The target is chorismate lyase from Gammaproteobacteria: MNHFFVSSGYIEPAEASLLALPNFHALPPFLRVLLTTDGTVTKSLESYFWEPVKVETLAQGWITLAEDKPEIARTTGDKVWQRQVRLVGQKSKTEYAQAQSHICADQLPVHIREALEAGKVGIGELLRECGLETYRQITCVGSTPDDGSASAAAGTVWRSYRIVMGHQPFIQIREEFPVSVYL

The starting design is a 72-residue minibinder: SAEEDAAFEAALERAAPRLERASRALIDELERYGDSSAALLLEREGYLIALVAVREPDGSWSVRVERLEPRR

Folding the sequences together gives this model.
Amino acid sequence: MNHFFVSSGYIEPAEASLLALPNFHALPPFLRVLLTTDGTVTKSLESYFWEPVKVETLAQGWITLAEDKPEIARTTGDKVWQRQVRLVGQKSKTEYAQAQSHICADQLPVHIREALEAGKVGIGELLRECGLETYRQITCVGSTPDDGSASAAAGTVWRSYRIVMGHQPFIQIREEFPVSVYL
Amino acid sequence: SAEEDAAFEAALERAAPRLERASRALIDELERYGDSSAALLLEREGYLIALVAVREPDGSWSVRVERLEPRR
């Protein structure tokens, strides 16, 4: 129902939709790149800030959805695997981002699901093990002001995207970036 | 063109119940995360659109629909 791309065509929504978001033009340019890229955020951070960046797991486990998640075709009451991580510069100790994902892990082969549950496989490794062609679709972008202010450079900006495998949405990811870190 | 604008408005009328549900879902999610604004990207009736939600100073939400043009 809430689809940004259809199987027969590709529409580049990110630039046009982000122009409608208040204060997007005032964001540091690298954040605009991060919000619109279809590449990995970790590698982008490593290249831009020129240090190794570690993905640190903060929490993960099965949850029961408190609301519909149409991005991955799930409804309230469905179970998904939730994972929360932070991206930390290993030299600077800077937290560049946090990410929260919802994974339709019940659709995975049992051995892959068990490895995910045991913390032995990350999302990148999971995609490789599934052997399917995947792509990312940005679904939402937004902001969270630091103190409730509408100030352009304050607070956090974020994006939500999904990973689609074999024409089925499979993973929803929300990535959050503290604006002050990128000034 | 006036004809293109009229077609878009007619499409919005046809999609209104679905857009209302999407707007409510978007606002519910934004309140859960403590967010203040978002642009949700949708395809409806062959149009690419953004639902843009902004929390107003009085605590209410405003939602608008923006027609988007594909960039190539």
């Amino acid at each position: 129902m809430n689809h940004f791309f259809v199987s027969s065509g590709y529409i580049e929504p990110a630039e046009a939709s982000l122009l409608a978001l208040p204060n997007f033009h005032a964001l540091p340019p690298f954040l605009r790149v991060l919000l619109t890229t279809d590449g990995t955020v970790t590698k982008s951070l490593e290249s831009y800030f020129w240090e190794p960046v570690k993905v640190e797991t903060l929490a993960q486990g099965w949850i029961t959805l408190a609301e519909d998640k149409p991005e991955i075709a799930r409804t309230t009451g469905d179970k998904v695997w939730q994972r929360q991580v932070r991206l930390v510069g290993q030299k600077s100790k800077t937290e560049y981002a946090q990410a929260q994902s919802h994974i339709c892990a019940d659709q995975l082969p049992v051995h892959i699901r068990e490895a995910l549950e045991a913390g032995k496989v990350g999302i990148g490794e999971l995609l490789r093990e599934c052997g399917l062609e995947t792509y990312r679709q940005i679904t939402c972008v937004g902001s969270t002001p630091d103190d409730g202010s509408a100030s352009a450079a304050a607070g956090t900006v974020w994006r939500s995207y999904r990973i689609v495998m074999g024409h089925q949405p499979f993973i929803q990811i929300r990535e959050e970036f503290p604006v002050s870190v990128y000034l | 063109s006036a004809e293109e604008d009229a077609a878009f408005e007619a499409a919005l009328e046809r999609a209104a119940p679905r857009l209302e549900r999407a707007s409510r879902a978007l606002i519910d999610e934004l309140e859960r995360y403590g967010d203040s604004s978002a642009a949700l990207l949708l395809e409806r009736e062959g149009y690419l659109i953004a639902l843009v939600a902004v929390r107003e100073p009085d605590g209410s939400w405003s939602v608008r629909v923006e027609r988007l043009e594909p960039r190539r």

The site of interest on the target centres on a strand running from Ile138 to Thr144. Nearby are Trp158 and Arg174, a helix bearing Ser17 and Leu18, and loops that supply Phe4, Phe5, Leu21 and Pro22.

Structures and outcomes here are all computed, so each verdict comes from a prediction and none from an experiment. Each trial makes one substitution in the parent, the best binder so far. At the outset, the model cannot place the binder on the target with confidence.

Problem: What does valine in place of Leu26 do in the binder's first helix?

Solution: The variant scores below the parent. Valine is shorter and less suited to helices, but neither design has a reliable pose, so contacts cannot explain the drop.

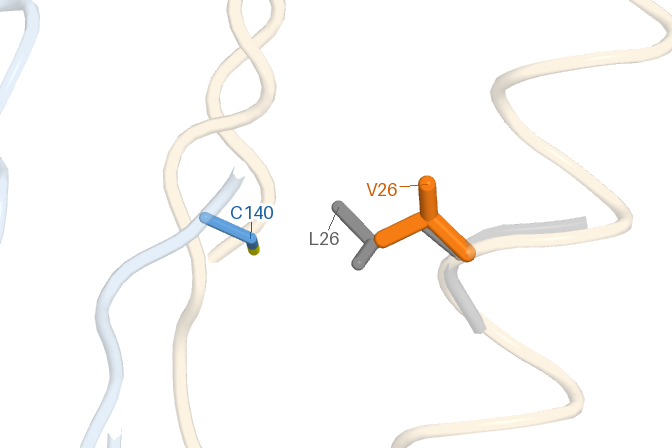
Valine in place of Leu26 near target Cys140, with the old side chain gray, the new one orange and target residues blue. These views use one predicted model apiece and draw its polar contacts as dashes; the description keeps to bonds found in a majority of the models.

Problem: How does leucine in place of Val52 fare on the binder's second strand?

Solution: The two designs score about level. The side chain grows but stays hydrophobic, and the binder's placement remains uncertain.

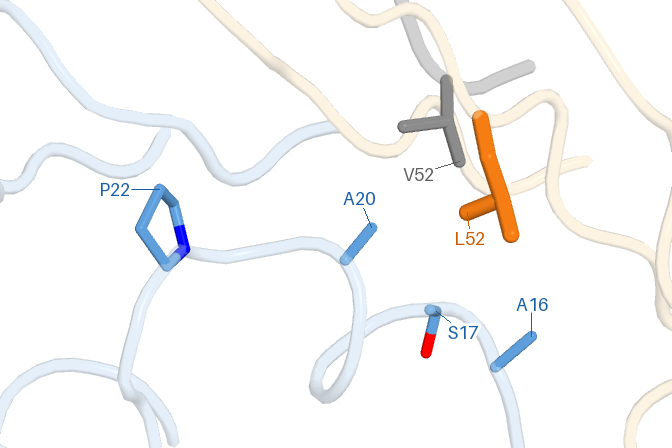
Leucine in place of Val52, with target Ala16, Ser17, Ala20 and Pro22.

Problem: What about tryptophan in place of Glu29, in the first helix?

Solution: This design is less likely to bind, by the model. A charge gives way to a bulky ring, with no trustworthy pose to show why that matters.

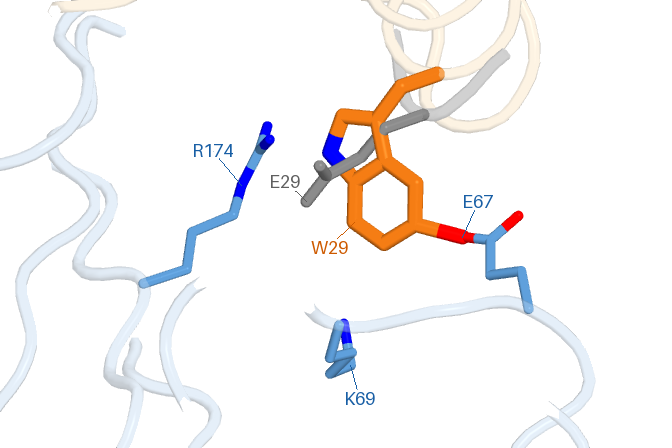
Tryptophan in place of Glu29, with target Glu67, Lys69 and Arg174.

Problem: What follows from isoleucine in place of Tyr33, further along that helix?

Solution: The substitution is predicted to diminish binding. It removes an aromatic ring and a hydroxyl, though no contact can be blamed while the pose is unsettled.

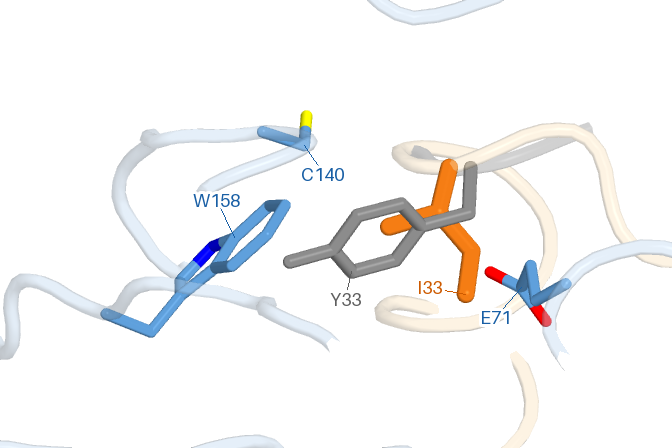
Isoleucine in place of Tyr33, with the old binder laid onto the new pose near target Glu71, Cys140 and Trp158.

Problem: What happens with arginine in place of Glu69, in a loop near the binder's end?

Solution: The variant scores above the parent and replaces it. A confident pose appears, with Arg69 just brushing target Glu12. Reversing the charge may ease repulsion from that acid, though so faint a contact is thin evidence.

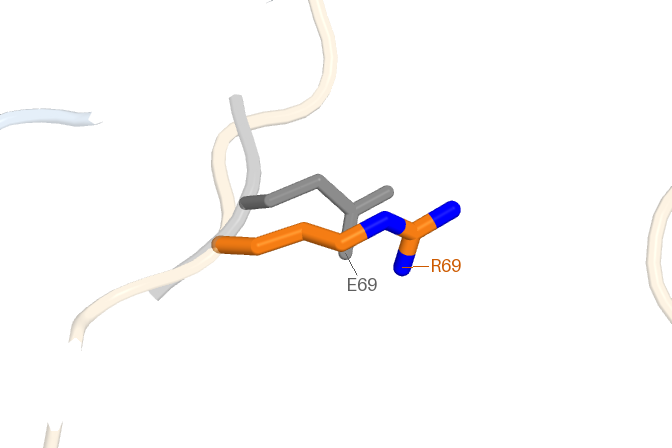
Arginine in place of Glu69, with no target residue near enough to draw.

Problem: How does aspartate in place of Ser36 affect the binder's first strand?

Solution: The modelled interaction gets much stronger, and Asp36 is carried forward. Like the serine, it pairs backbone to backbone with target Ser143, forms a further hydrogen bond to that residue and rests against Pro145. Unchanged contacts do not explain the gain, but a carboxylate may accept the hydrogen bond better while remaining compact.

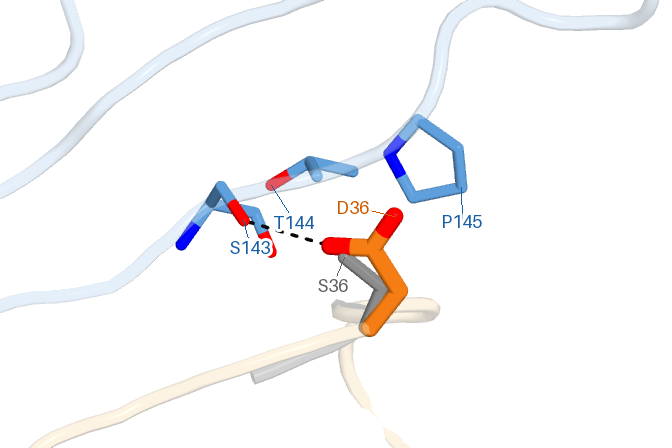
Aspartate in place of Ser36, with target Ser143, Thr144 and Pro145.

Problem: Returning to the first helix, what does tryptophan in place of Leu26 do?

Solution: Predicted binding is essentially unchanged, so leucine stays. The ring packs against target Cys140, which leucine only grazes. The pose also moves, bringing binder Glu29 into a salt bridge with target Lys69 but close to the like charge of target Glu67. These effects may cancel.

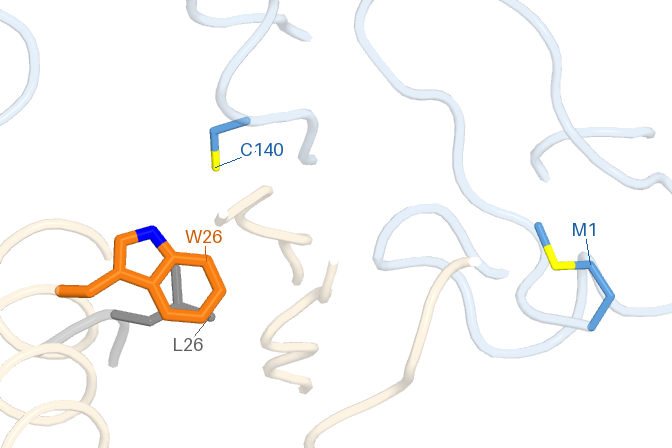
Tryptophan in place of Leu26, with target Met1 and Cys140.

Problem: How does phenylalanine in place of Arg69 fare in the binder's loop?

Solution: It is inferior by the score. Arginine lightly touches target Ile11 and Glu12, whereas phenylalanine skims Gly9 and Ile11. A new hydrogen bond from binder Arg64 to the backbone of target Ala20 does not compensate. Arginine outscores both an acid and an aromatic here, which suggests that positive charge near Glu12 helps.

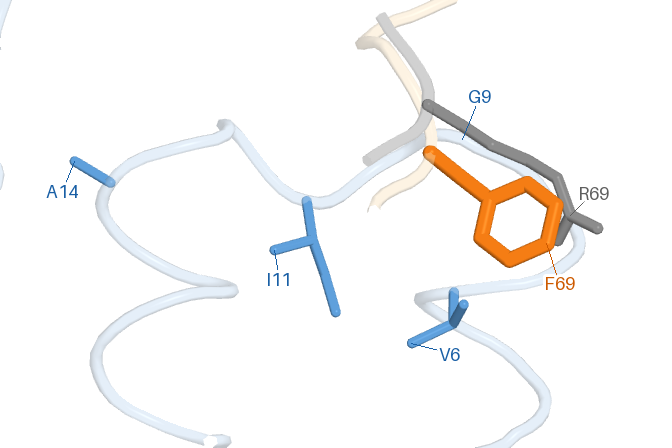
Phenylalanine in place of Arg69, with target Val6, Gly9, Ile11 and Ala14.

Problem: What comes of alanine in place of Ser37, on the first strand?

Solution: This design is more likely to bind, by the model, and becomes the parent. Backbone pairing with target Ser143 persists, while the serine's additional hydrogen bond disappears, as does packing between binder Leu41 and target Ile138. Lost contacts do not explain a gain, but a methyl group may suit the spot near target Leu21 and Pro22 better than a hydroxyl.

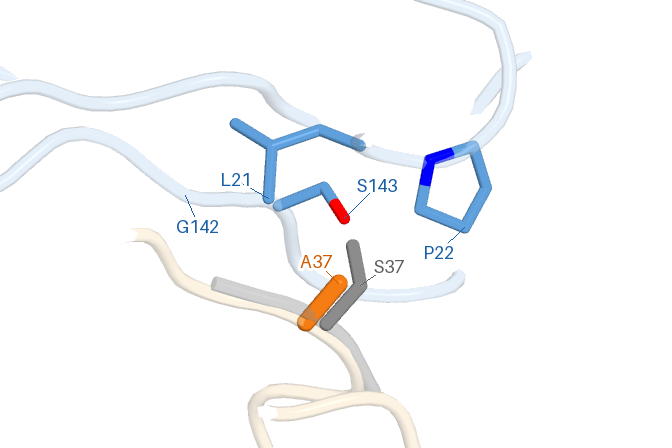
Alanine in place of Ser37, with target Leu21, Pro22, Gly142 and Ser143.

Problem: What does threonine in place of Glu66 change on the binder's third strand?

Solution: The score holds roughly steady, and glutamate remains. Threonine gives up the packing against target Ser17. Meanwhile, binder Leu41, Leu42 and Leu48 gain contact with target Ile138, Phe4 and Val6 respectively, perhaps offsetting the loss.

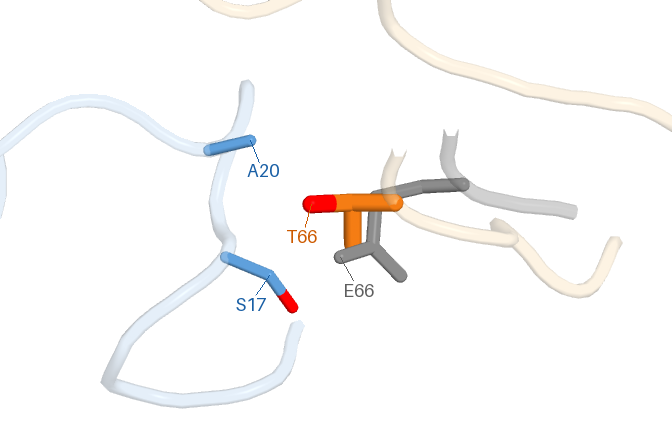
Threonine in place of Glu66, with target Ser17 and Ala20.

Problem: Back on the first strand, what is the effect of tyrosine in place of Asp36?

Solution: The variant scores far below the parent. Aspartate hydrogen bonds with target Ser143 and packs against Pro145, but with tyrosine the model no longer finds a dependable pose. Serine and aspartate both fit here, so the ring is probably too large for the paired strands.

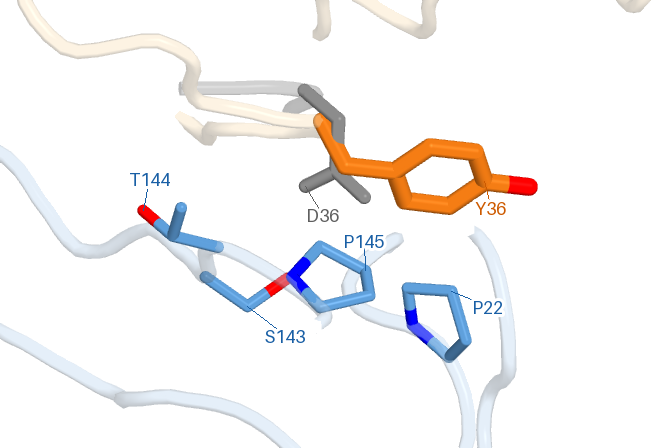
Tyrosine in place of Asp36, with target Pro22, Ser143, Thr144 and Pro145.

Problem: And valine in place of Ala38, on the same strand?

Solution: The modelled interaction gets much weaker. Alanine's methyl group sits against target Trp158, and with valine confidence in the pose is lost. Valine usually suits strands, so the likely trouble is that its branches lack room beside the tryptophan.

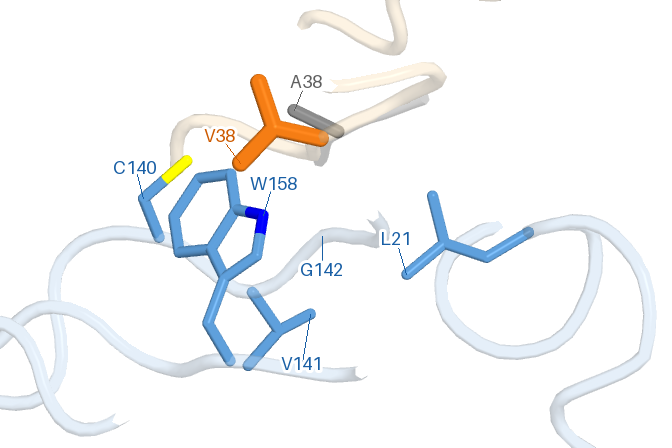
Valine in place of Ala38, laid onto the earlier design's pose, with target Leu21, Cys140, Val141, Gly142 and Trp158.

Problem: What happens with alanine in place of Arg67, on the binder's third strand?

Solution: The design is less likely to bind, by the model. Neither residue keeps a consistent contact with the target, yet the pose shifts. The cause may be indirect, through the binder's fold or overall charge.

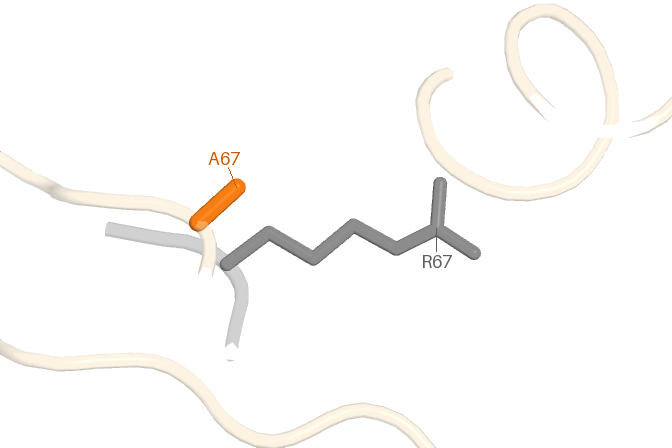
Alanine in place of Arg67, with no target residue near enough to draw.

Problem: How does histidine in place of Tyr33 compare, in the first helix?

Solution: The model rates the two about equally, and tyrosine is kept. Histidine retains the packing against target Arg174 but drops the hydrogen bond to Gln100, while binder Arg71 gains contact with target Tyr10. A flat ring may matter more than that bond, which would fit the earlier decline with isoleucine, albeit in a different parent.

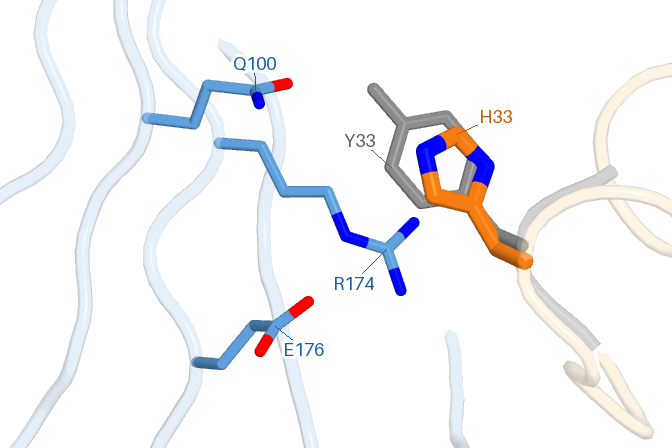
Histidine in place of Tyr33, with target Gln100, Arg174 and Glu176.

Problem: What does glutamate in place of Ala50 do on the second strand?

Solution: It is predicted to diminish binding. Alanine makes no lasting target contact, whereas glutamate packs against target Ser17 and hydrogen bonds to it, backbone included. However, the pose shifts. The new bonds may not repay the cost of moving the binder and partly burying a charge.

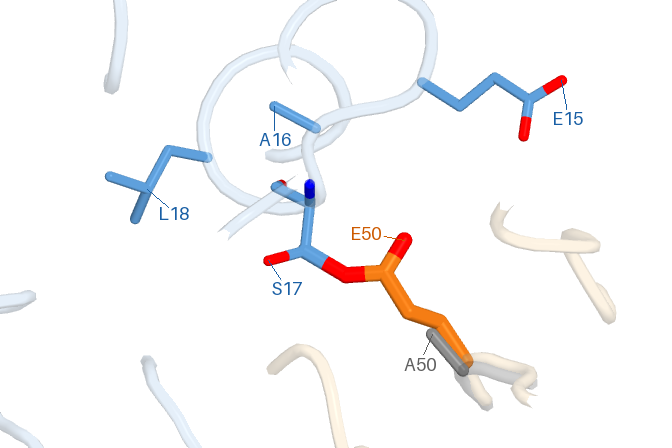
Glutamate in place of Ala50, with target Glu15, Ala16, Ser17 and Leu18.

Problem: What is the result of arginine in place of Ala37, on the first strand?

Solution: The variant is far inferior by the score. Arginine keeps the backbone pairing with target Ser143 and adds packing against Leu21, Pro22 and Ser143. The pose moves, and binder Val54 loses its contact with target Pro22, although binder Glu29 gains a salt bridge to target Lys69. Since alanine leads both serine and arginine, the position seems to favor a small, nonpolar side chain.

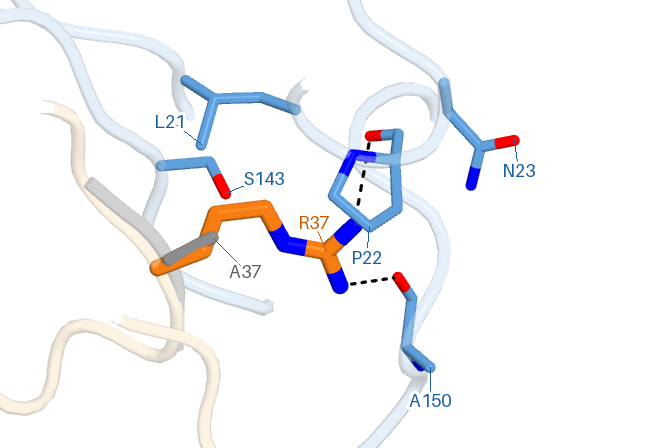
Arginine in place of Ala37, with target Leu21, Pro22, Asn23, Ser143 and Ala150.

The best design overall carries Asp36, Ala37 and Arg69. It scores far above the start and has a confident predicted interface: SAEEDAAFEAALERAAPRLERASRALIDELERYGDDAAALLLEREGYLIALVAVREPDGSWSVRVERLRPRR

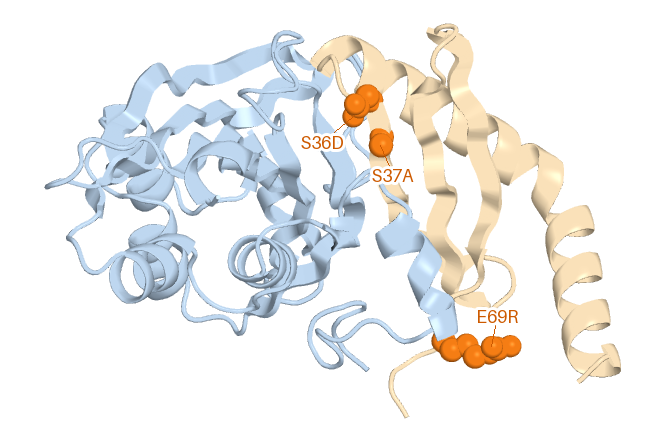
The final complex, with the target pale blue, the binder pale orange and side chains that differ from the start as orange spheres.

For this target, the predictions favor a binder strand that pairs with the target's own. Binder Asp36 and Ala37 make backbone hydrogen bonds with target Ser143, Ala39 with Val141, and Leu41 with Thr139. Compact side chains do best at the start of that strand: aspartate at 36, alanine at 37, and alanine at 38 against target Trp158.

Hydrophobic packing surrounds the pairing. Binder Leu41 meets target Phe4, Phe5 and Leu18, while binder Leu30, Leu40, Leu48, Val54 and Leu68 cover target Trp158, Cys140, Phe4, Pro22 and Leu18 respectively. Binder Asp35 hydrogen bonds to target Thr144 and Trp158 and forms a salt bridge with Arg174, and binder Arg32 forms another with target Glu67. These positions are never varied, so their support comes from the modelled structure alone.

Toward the edges, the predictions favor a ring at binder position 33 against target Arg174, and arginine at binder positions 67 and 69. They argue most strongly against added bulk at 36 to 38, and also against glutamate at 50. Extra contacts alone are a poor guide: none of the variants that gain them while shifting the pose scores above its parent.